# Nanobody variants against a Nonomuraea membrane protein

The target is a membrane protein from Nonomuraea, or possibly one domain of it.

Target sequence: MAARAARTMMTSACAAIALGFSAAPANADEPTLPAAPKKVYSIEKIGKLMTNVHDGTRLLASCQADKGGTCTISRTFSVTRTIGVALGVSRSFVSGELNMSSARTVEVRAACTSRAFTSNNQIYKAYPSGTRQWYKVVEKYYVGGKLKRTTKSVPLQAFNPQGVSCLMRTK

Starting nanobody, numbered sequentially along the chain: QVQLVESGGGLVQPGRSLRLSCAASGYSFSDYLMAWYRQAPGKQRELVASILPGDYTYYADSVKGRFTISRDNGKNTVYLQMNSLKPEDTAVYYCNVNYGGYWGQGTQVTVSS

Computed backbone of the complex, before any changes:
């Protein structure tokens, strides 16, 4: 508490015989503004949080059946959370700014039974599903309290798995 | 299995234009970021442009104002219009999905007198 520096005010001579010299302010009263550089980081979101989306680049499992049949995908998967970083920020910084777990994986369970296959050219596929946020990392560089430069990263994504989407596809 | 096929490269004189195309298969890419990268001999692959869902675009400073990324979701295709080409743009150009690990063969662009 109390960065109240007890500034050394002007000195005073001895009491009885002291001349009325005030204690000189040997205080650190020359706080010239040092030109100390400082970087401040933030997240600039691009669009709204997308919900109920899947990651079509990560096939978890597939199954197929002959025309008229069905198939089932019933398994638990360990799926990586995607958290893009740039400009030297940490994964935990980004996850904190996005109110998102920084844990590398999450377990998601599929319990999907396909509808009847309408041709032998179909396949039932499971993908991670969840939420996605696009964003940039923003770095603001200050010298002496003045903003000197703003740098923005490439667009990045965070994908937070919450479940599994199972979809009928053409082989 | 994701496949990316780039086309449209060639040899052109400085100041001319080329349009690159990338056809993607294996998923509908309307919900994903698509990107163009390039790699010059002896250099690391670098991001050139990105297009997000909702058509937000990003460009590297070296190409801003000269290159335009676009997409046609109906054809599952992304384009790079390259105007005012410079010798420094000489590279193999690659398209990419979500900054991921899948790469096609690329298409060579050579800008030379």
């Amino acid at each position: 508490m109390a960065a109240r520096a007890a500034r050394t005010m002007m000195t005073s001579a001895c009491a009885a015989i002291a001349l009325g010299f005030s204690a000189a302010p040997a205080n650190a009263d020359e706080p010239t503004l040092p030109a100390a550089p400082k970087k401040v980081y933030s997240i600039e979101k691009i669009g709204k949080l997308m919900t109920n989306v899947h990651d079509g680049t990560r096939l978890l499992a597939s199954c197929q059946a002959d025309k008229g049949g069905t198939c089932t995908i019933s398994r638990t998967f360990s799926v990586t959370r995607t958290i893009g970083v740039a400009l030297g920020v940490s994964r935990s910084f980004v996850s904190g700014e996005l109110n998102m777990s920084s844990a590398r994986t999450v377990e998601v369970r599929a319990a999907c039974t396909s509808r009847a296959f309408t041709s032998n050219n179909q396949i039932y596929k499971a993908y991670p599903s969840g939420t996605r946020q696009w964003y940039k990392v923003v770095e603001k560089y200050y010298v002496g309290g003045k903003l000197k430069r703003t740098t923005k990263s490439v667009p990045l994504q965070a994908f937070n798995p919450q479940g599994v989407s199972c979809l009928m596809r053409t082989k | 299995q994701v496949q990316l096929v780039e086309s449209g490269g060639g040899l052109v004189q400085p100041g001319r234009s080329l349009r690159l195309s990338c056809a993607a298969s294996g998923y509908s890419f309307s919900d994903y970021l698509m990107a163009w990268y390039r790699q010059a001999p002896g250099k690391q692959r670098e991001l050139v442009a990105s297009i997000l869902p909702g058509d937000y675009t990003y460009y590297a400073d070296s190409v801003k104002g000269r290159f335009t990324i676009s997409r046609d979701n109906g054809k599952n295709t992304v384009y790079l219009q390259m105007n005012s080409l410079k010798p420094e743009d000489t590279a193999v150009y690659y398209c990419n999905v979500n900054y991921g690990g899948y790469w096609g063969q690329g298409t060579q662009v050579t800008v030379s007198s």

All structures and binding effects described here were computed, not measured.

## 1. Tyr56Asp, Tyr58Lys and Tyr99Asn

Replacing Tyr56 and Tyr58 in CDR2 and Tyr99 in CDR3 was predicted to destabilize the complex greatly relative to the starting design. Tyr56 had rested against target Ile46, Lys136 and Pro155, hydrogen bonding to the lysine. Tyr58 and Tyr99 had covered target Val154 and Pro155, with Tyr99 also bonding to the proline's backbone. Polar side chains probably suited this nonpolar patch poorly, but the variant had no reliable pose to inspect.

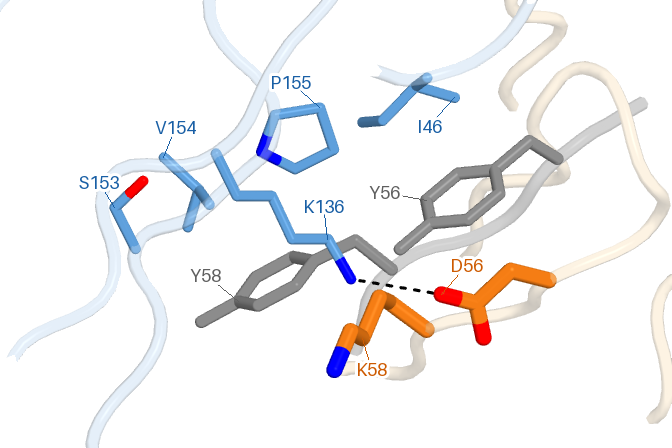
Tyr58Lys and Tyr56Asp near target Ile46, Lys136, Val154 and Pro155, with old side chains in gray, new ones in orange and target residues in blue. Throughout, dashed lines are the polar contacts of just the one model drawn; a bond that most other predictions lack is treated as absent in the text.

## 2. Leu33Pro and Tyr56Glu

With Leu33Pro in CDR1 and Tyr56Glu in CDR2, the variant was expected to be a much weaker binder, and the starting design remained the running best. Leu33 had leaned on target Trp134. Glutamate at 56 might have paired with target Lys136, but lacked a ring to cover Ile46 and Pro155. No dependable pose emerged, and the effects of the replacements could not be separated.

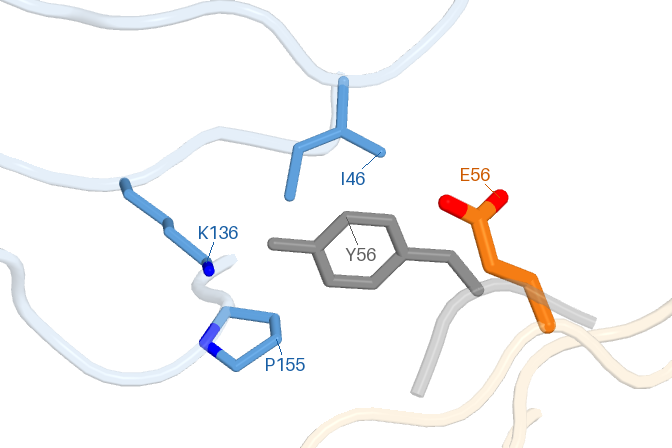
Tyr56Glu with target Ile46, Lys136 and Pro155.

## 3. Leu33Val and Tyr58Lys

Leu33Val together with Tyr58Lys was predicted to destabilize the complex severely and was dropped. The variant could not be placed on the target with confidence. Valine had less reach toward target Trp134, while lysine put a positive charge where a ring had covered Val154 and Pro155, not far from target Lys136. Either could have contributed.

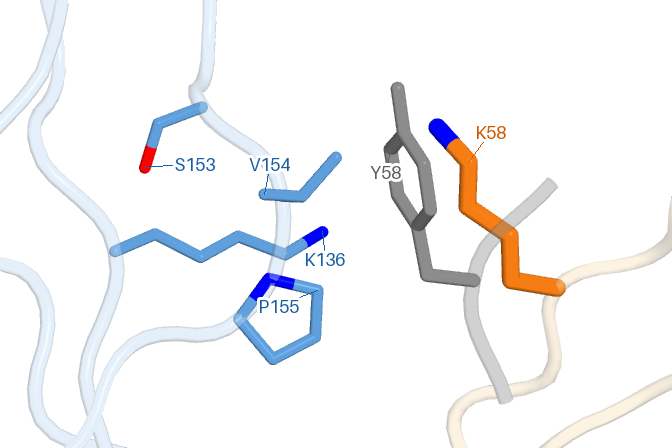
Tyr58Lys with target Lys136, Ser153, Val154 and Pro155.

## 4. Gly54Glu and Tyr58Val

The CDR2 replacements Gly54Glu and Tyr58Val gave a variant expected to be a much stronger binder, which became the running best. Gly54 had made no consistent contact. Glu54 reached the target's strands, lying against Met50 and Arg132, forming a salt bridge with the arginine and hydrogen bonding to Trp134. Val58 kept Pro155 but traded Val154 for Ile46.

The pose also shifted. Binder Asp31 gained a salt bridge with target Arg169, a hydrogen bond to His54 and contact with Gly56. Binder Tyr32 lost its bond to the Gly56 backbone, and binder Leu52 left Ile46 and Pro155. Pairing acids with the target's arginines plausibly helped, though neither replacement was tested alone.

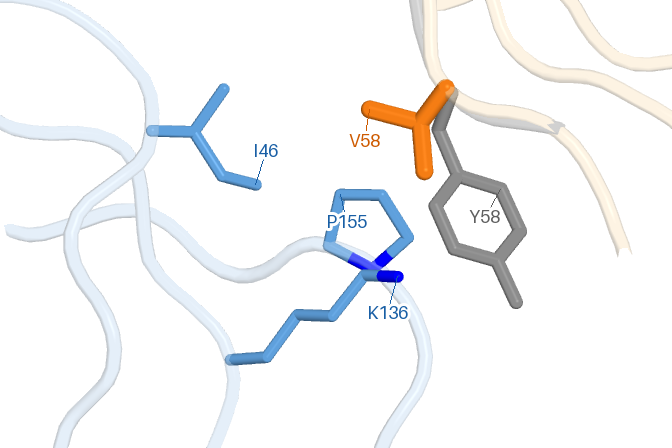
Tyr58Val with target Ile46, Lys136 and Pro155, the old binder superimposed on the new pose.

## 5. Leu33Asp and Tyr99Trp

Adding Leu33Asp and Tyr99Trp was predicted to destabilize the complex sharply, so neither was kept. Aspartate put a charge where leucine had met the ring of target Trp134, and tryptophan demanded more room at Val154 and Pro155. Both were plausible costs, but no trustworthy pose was available to distinguish them.

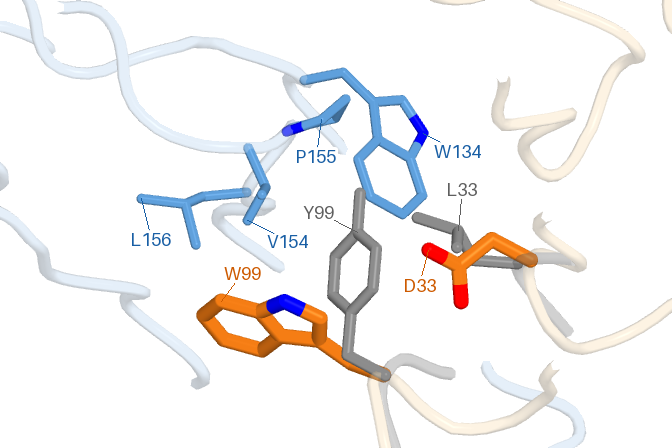
Tyr99Trp and Leu33Asp with target Trp134, Val154, Pro155 and Leu156, the variant overlaid on the earlier design's pose.

## 6. Ser28Lys and Tyr56Thr

The variant carrying Ser28Lys in CDR1 and Tyr56Thr was expected to be a far weaker binder than the running best. Ser28 had only grazed target Arg169. Tyr56, in the shifted pose, had lain across target Ile46, Gly47 and Met50 and hydrogen bonded to the Lys48 backbone. Threonine was probably too short for that role, and lysine may have been repelled by Arg169, although the variant's placement was too uncertain to tell.

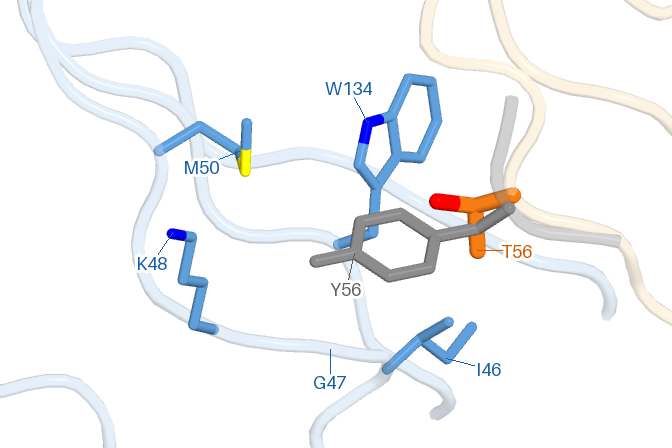
Tyr56Thr with target Ile46, Gly47, Lys48, Met50 and Trp134, the variant overlaid on the earlier design's pose.

## 7. Leu52Val

On its own, Leu52Val in CDR2 was predicted to stabilize the complex, and it joined the running best. Valine sat against target Trp134 just as leucine had, so the contacts did not explain the gain. A compact, branched side chain may simply have fitted more comfortably beside the ring.

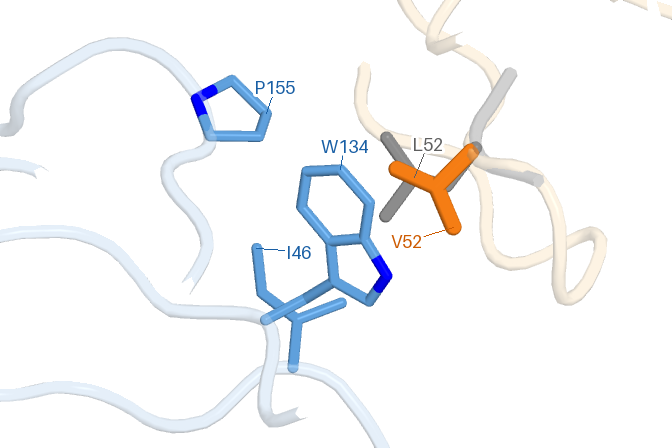
Leu52Val with target Ile46, Trp134 and Pro155.

## 8. Asp31Asn, Leu33Asn and Tyr99Phe

Together, Asp31Asn, Leu33Asn and Tyr99Phe were predicted to destabilize the complex greatly and were discarded. Asn31 lacked the charge that had paired with target Arg169, Asn33 offered a polar amide to Trp134, and Phe99 had no hydroxyl for hydrogen bonding near Pro155. Without a credible pose, the loss could not be assigned among them.

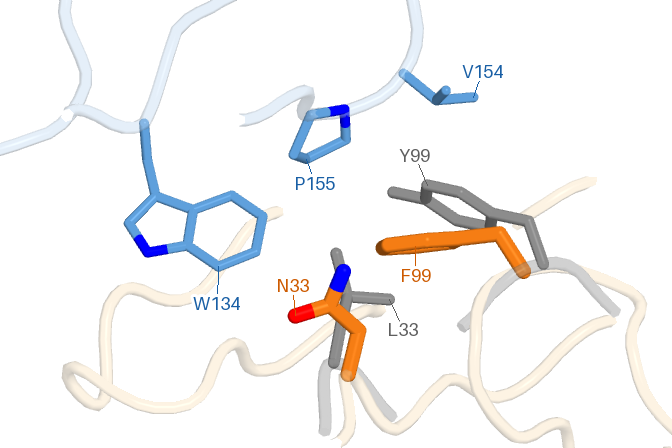
Tyr99Phe and Leu33Asn with target Trp134, Val154 and Pro155, the variant overlaid on the earlier design's pose.

## 9. Glu54Leu, Tyr56Ser and Tyr99Phe

A variant combining Glu54Leu, Tyr56Ser and Tyr99Phe was expected to be a much weaker binder, leaving the running best unchanged. Leucine could not reproduce the glutamate's salt bridge to target Arg132 or its hydrogen bond to Trp134. Serine offered little to cover Ile46 and Met50, and position 99 again lost its hydroxyl. These were likely costs only, since no binding arrangement was well defined.

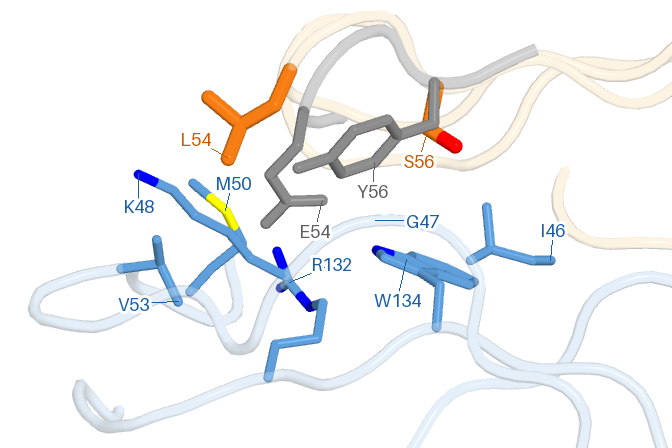
Glu54Leu and Tyr56Ser near target Ile46, Lys48, Met50, Arg132 and Trp134, the variant overlaid on the earlier design's pose.

## 10. Asp31Glu, Leu33Met and Tyr99Trp

Asp31Glu, Leu33Met and Tyr99Trp were jointly predicted to destabilize the complex by a wide margin and were not retained. Yet Glu31 preserved the interactions with target His54, Gly56 and Arg169. Met33 kept Trp134 and added Pro155, while Trp99 maintained the packing on Val154 and Pro155 and the backbone hydrogen bond. The contacts did not account for the result, though the longer or bulkier side chains may have strained the fit.

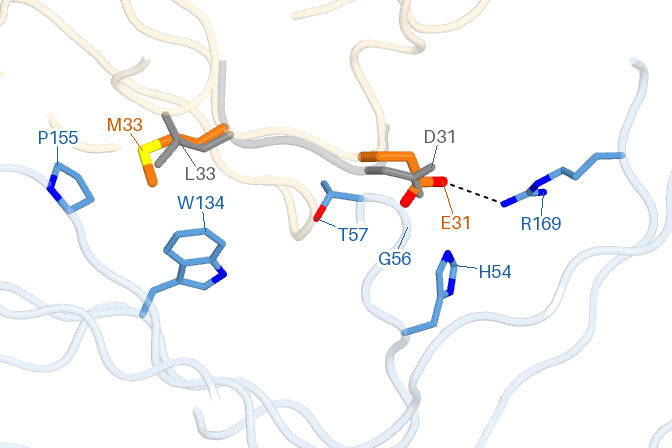
Asp31Glu and Leu33Met near target His54, Gly56, Trp134, Pro155 and Arg169.

## 11. Ser28Thr, Phe29Leu and Leu33Pro

With Ser28Thr, Phe29Leu and Leu33Pro, all in CDR1, the variant was expected to be a stronger binder and became the running best. Thr28 still only brushed target Arg169, position 29 still had no lasting target contact, and Pro33 took over the packing against Trp134. Binder Tyr99 even lost its hydrogen bond to the Pro155 backbone.

The contacts offered no explanation, but the replacements may together have shaped the loop more favorably. Proline was evidently tolerated here, which suggested that the loss in variant 2 came from Tyr56Glu or from the different background.

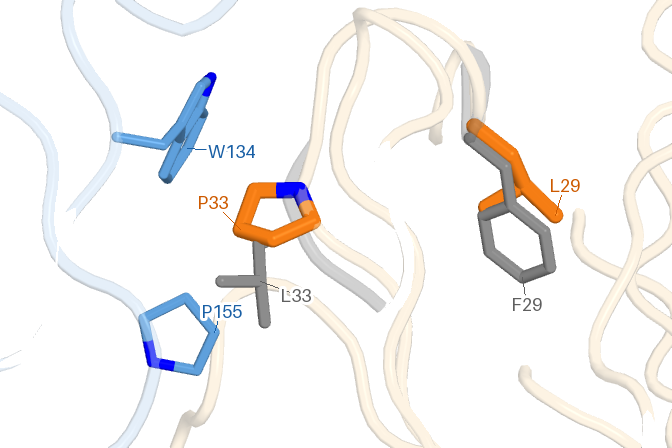
Leu33Pro and Phe29Leu with target Trp134 and Pro155.

## 12. Tyr99Val

The single replacement Tyr99Val was predicted to destabilize the complex, so tyrosine stayed. Valine touched target Val154 but no longer reached Pro155, which binder Ser50 now contacted. The tyrosine's hydrogen bond was already absent, so the likely cost was the loss of a ring spanning this target loop.

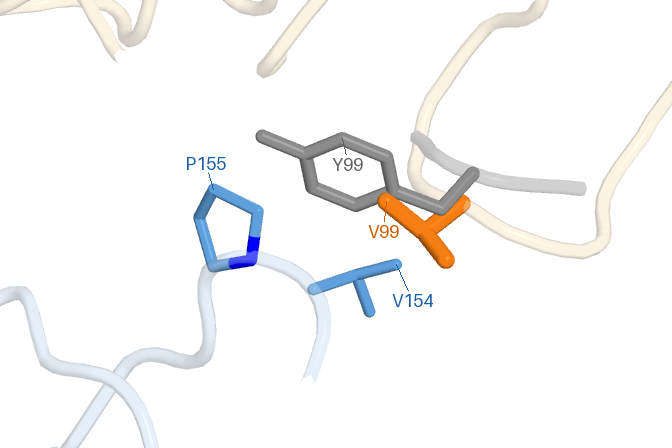
Tyr99Val with target Val154 and Pro155.

## 13. Val52Leu, Tyr56Glu and Val58Ile

Changing CDR2 with Val52Leu, Tyr56Glu and Val58Ile produced a variant expected to be a weaker binder than the running best. Leu52 still met target Trp134, but reversed an earlier favorable replacement. Glu56 only skimmed Ile46 and Gly47, giving up Met50 and the Lys48 backbone bond. Ile58 kept Ile46 and Pro155 but lost Lys136, which Val58 had by then been touching. Added packing of binder Glu54 on target Val53 and Arg132 apparently did not compensate.

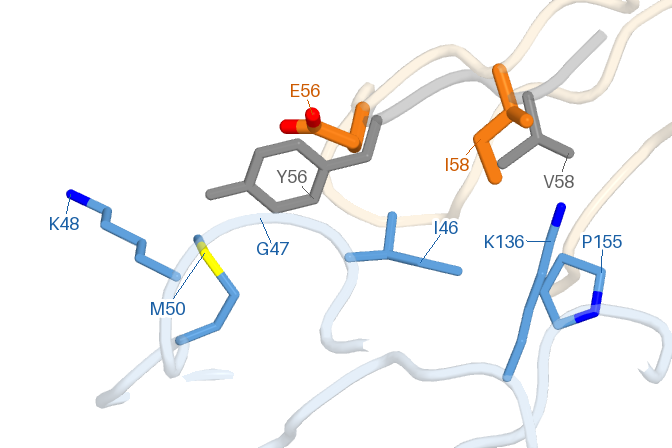
Val58Ile and Tyr56Glu near target Ile46, Gly47, Lys48, Met50, Lys136 and Pro155.

## 14. Val52Tyr and Val58Phe

Introducing Val52Tyr and Val58Phe was predicted to destabilize the complex greatly, and both valines were retained. Tyr52 added target Pro155 to its contact with Trp134, and Phe58 kept Ile46, Lys136 and Pro155. Their neighbors rearranged, however. Binder Pro33 lost Trp134, while Tyr56 moved onto it, surrendering Met50 and the Lys48 backbone bond. Despite a new hydrogen bond from the binder's Pro53 backbone to Trp134, the added rings seemed to crowd the interface.

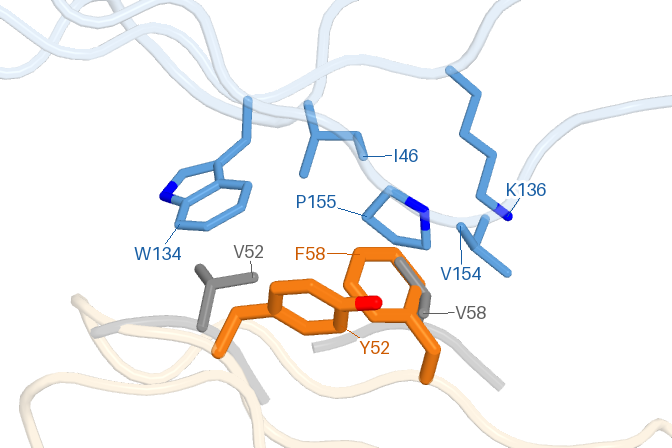
Val58Phe and Val52Tyr with target Ile46, Trp134, Lys136, Val154 and Pro155.

## 15. Glu54Pro

Glu54Pro alone gave a variant expected to be a far weaker binder, and glutamate was kept. No reliable pose remained. Proline could supply neither the salt bridge to target Arg132 nor the hydrogen bond to Trp134, and its constrained backbone may also have distorted CDR2 beside Met50.

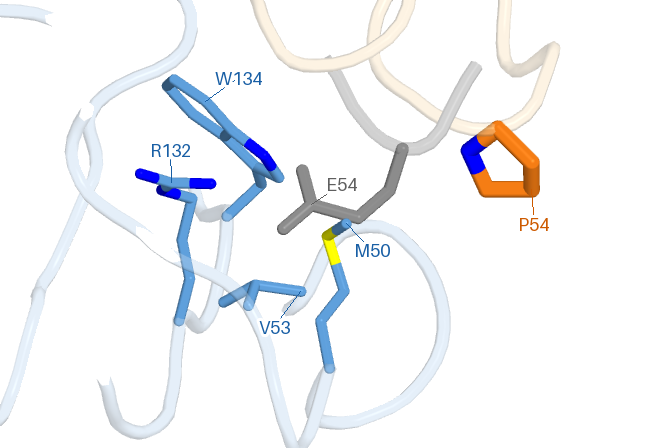
Glu54Pro with target Met50, Val53, Arg132 and Trp134.

## The best design and what the predictions favor

The best design was variant 11, carrying Ser28Thr, Phe29Leu, Leu33Pro, Leu52Val, Gly54Glu and Tyr58Val. Its interface was modelled with confidence, and it was expected to be a much stronger binder than the starting nanobody.

Final sequence: QVQLVESGGGLVQPGRSLRLSCAASGYTLSDYPMAWYRQAPGKQRELVASIVPEDYTVYADSVKGRFTISRDNGKNTVYLQMNSLKPEDTAVYYCNVNYGGYWGQGTQVTVSS

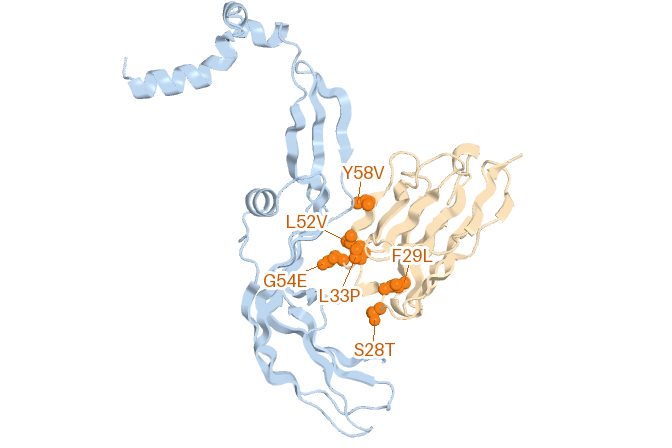
The final complex, with the target in pale blue, the binder in pale orange and side chains that differ from the start as orange spheres.

The predictions favored acidic side chains facing the target's arginines: binder Glu54 at Arg132 and Trp134, and Asp31 at Arg169 and His54. They favored compact nonpolar residues around target Trp134, namely Pro33, Val52 and Pro53, with Val58 against Ile46, Lys136 and Pro155. Tyrosines covered the target's loops: Tyr56 at Ile46 to Lys48 and nearby Met50, Tyr99 at Val154 and Pro155, and Tyr32, which was never varied, at Thr57.

The predictions argued against removing either acid, replacing Tyr56 or Tyr99, enlarging positions 52 and 58, or placing an acid or amide at 33. Only Leu52Val, Tyr99Val and Glu54Pro were tested singly, so the other preferences rested on combined replacements and were less certain.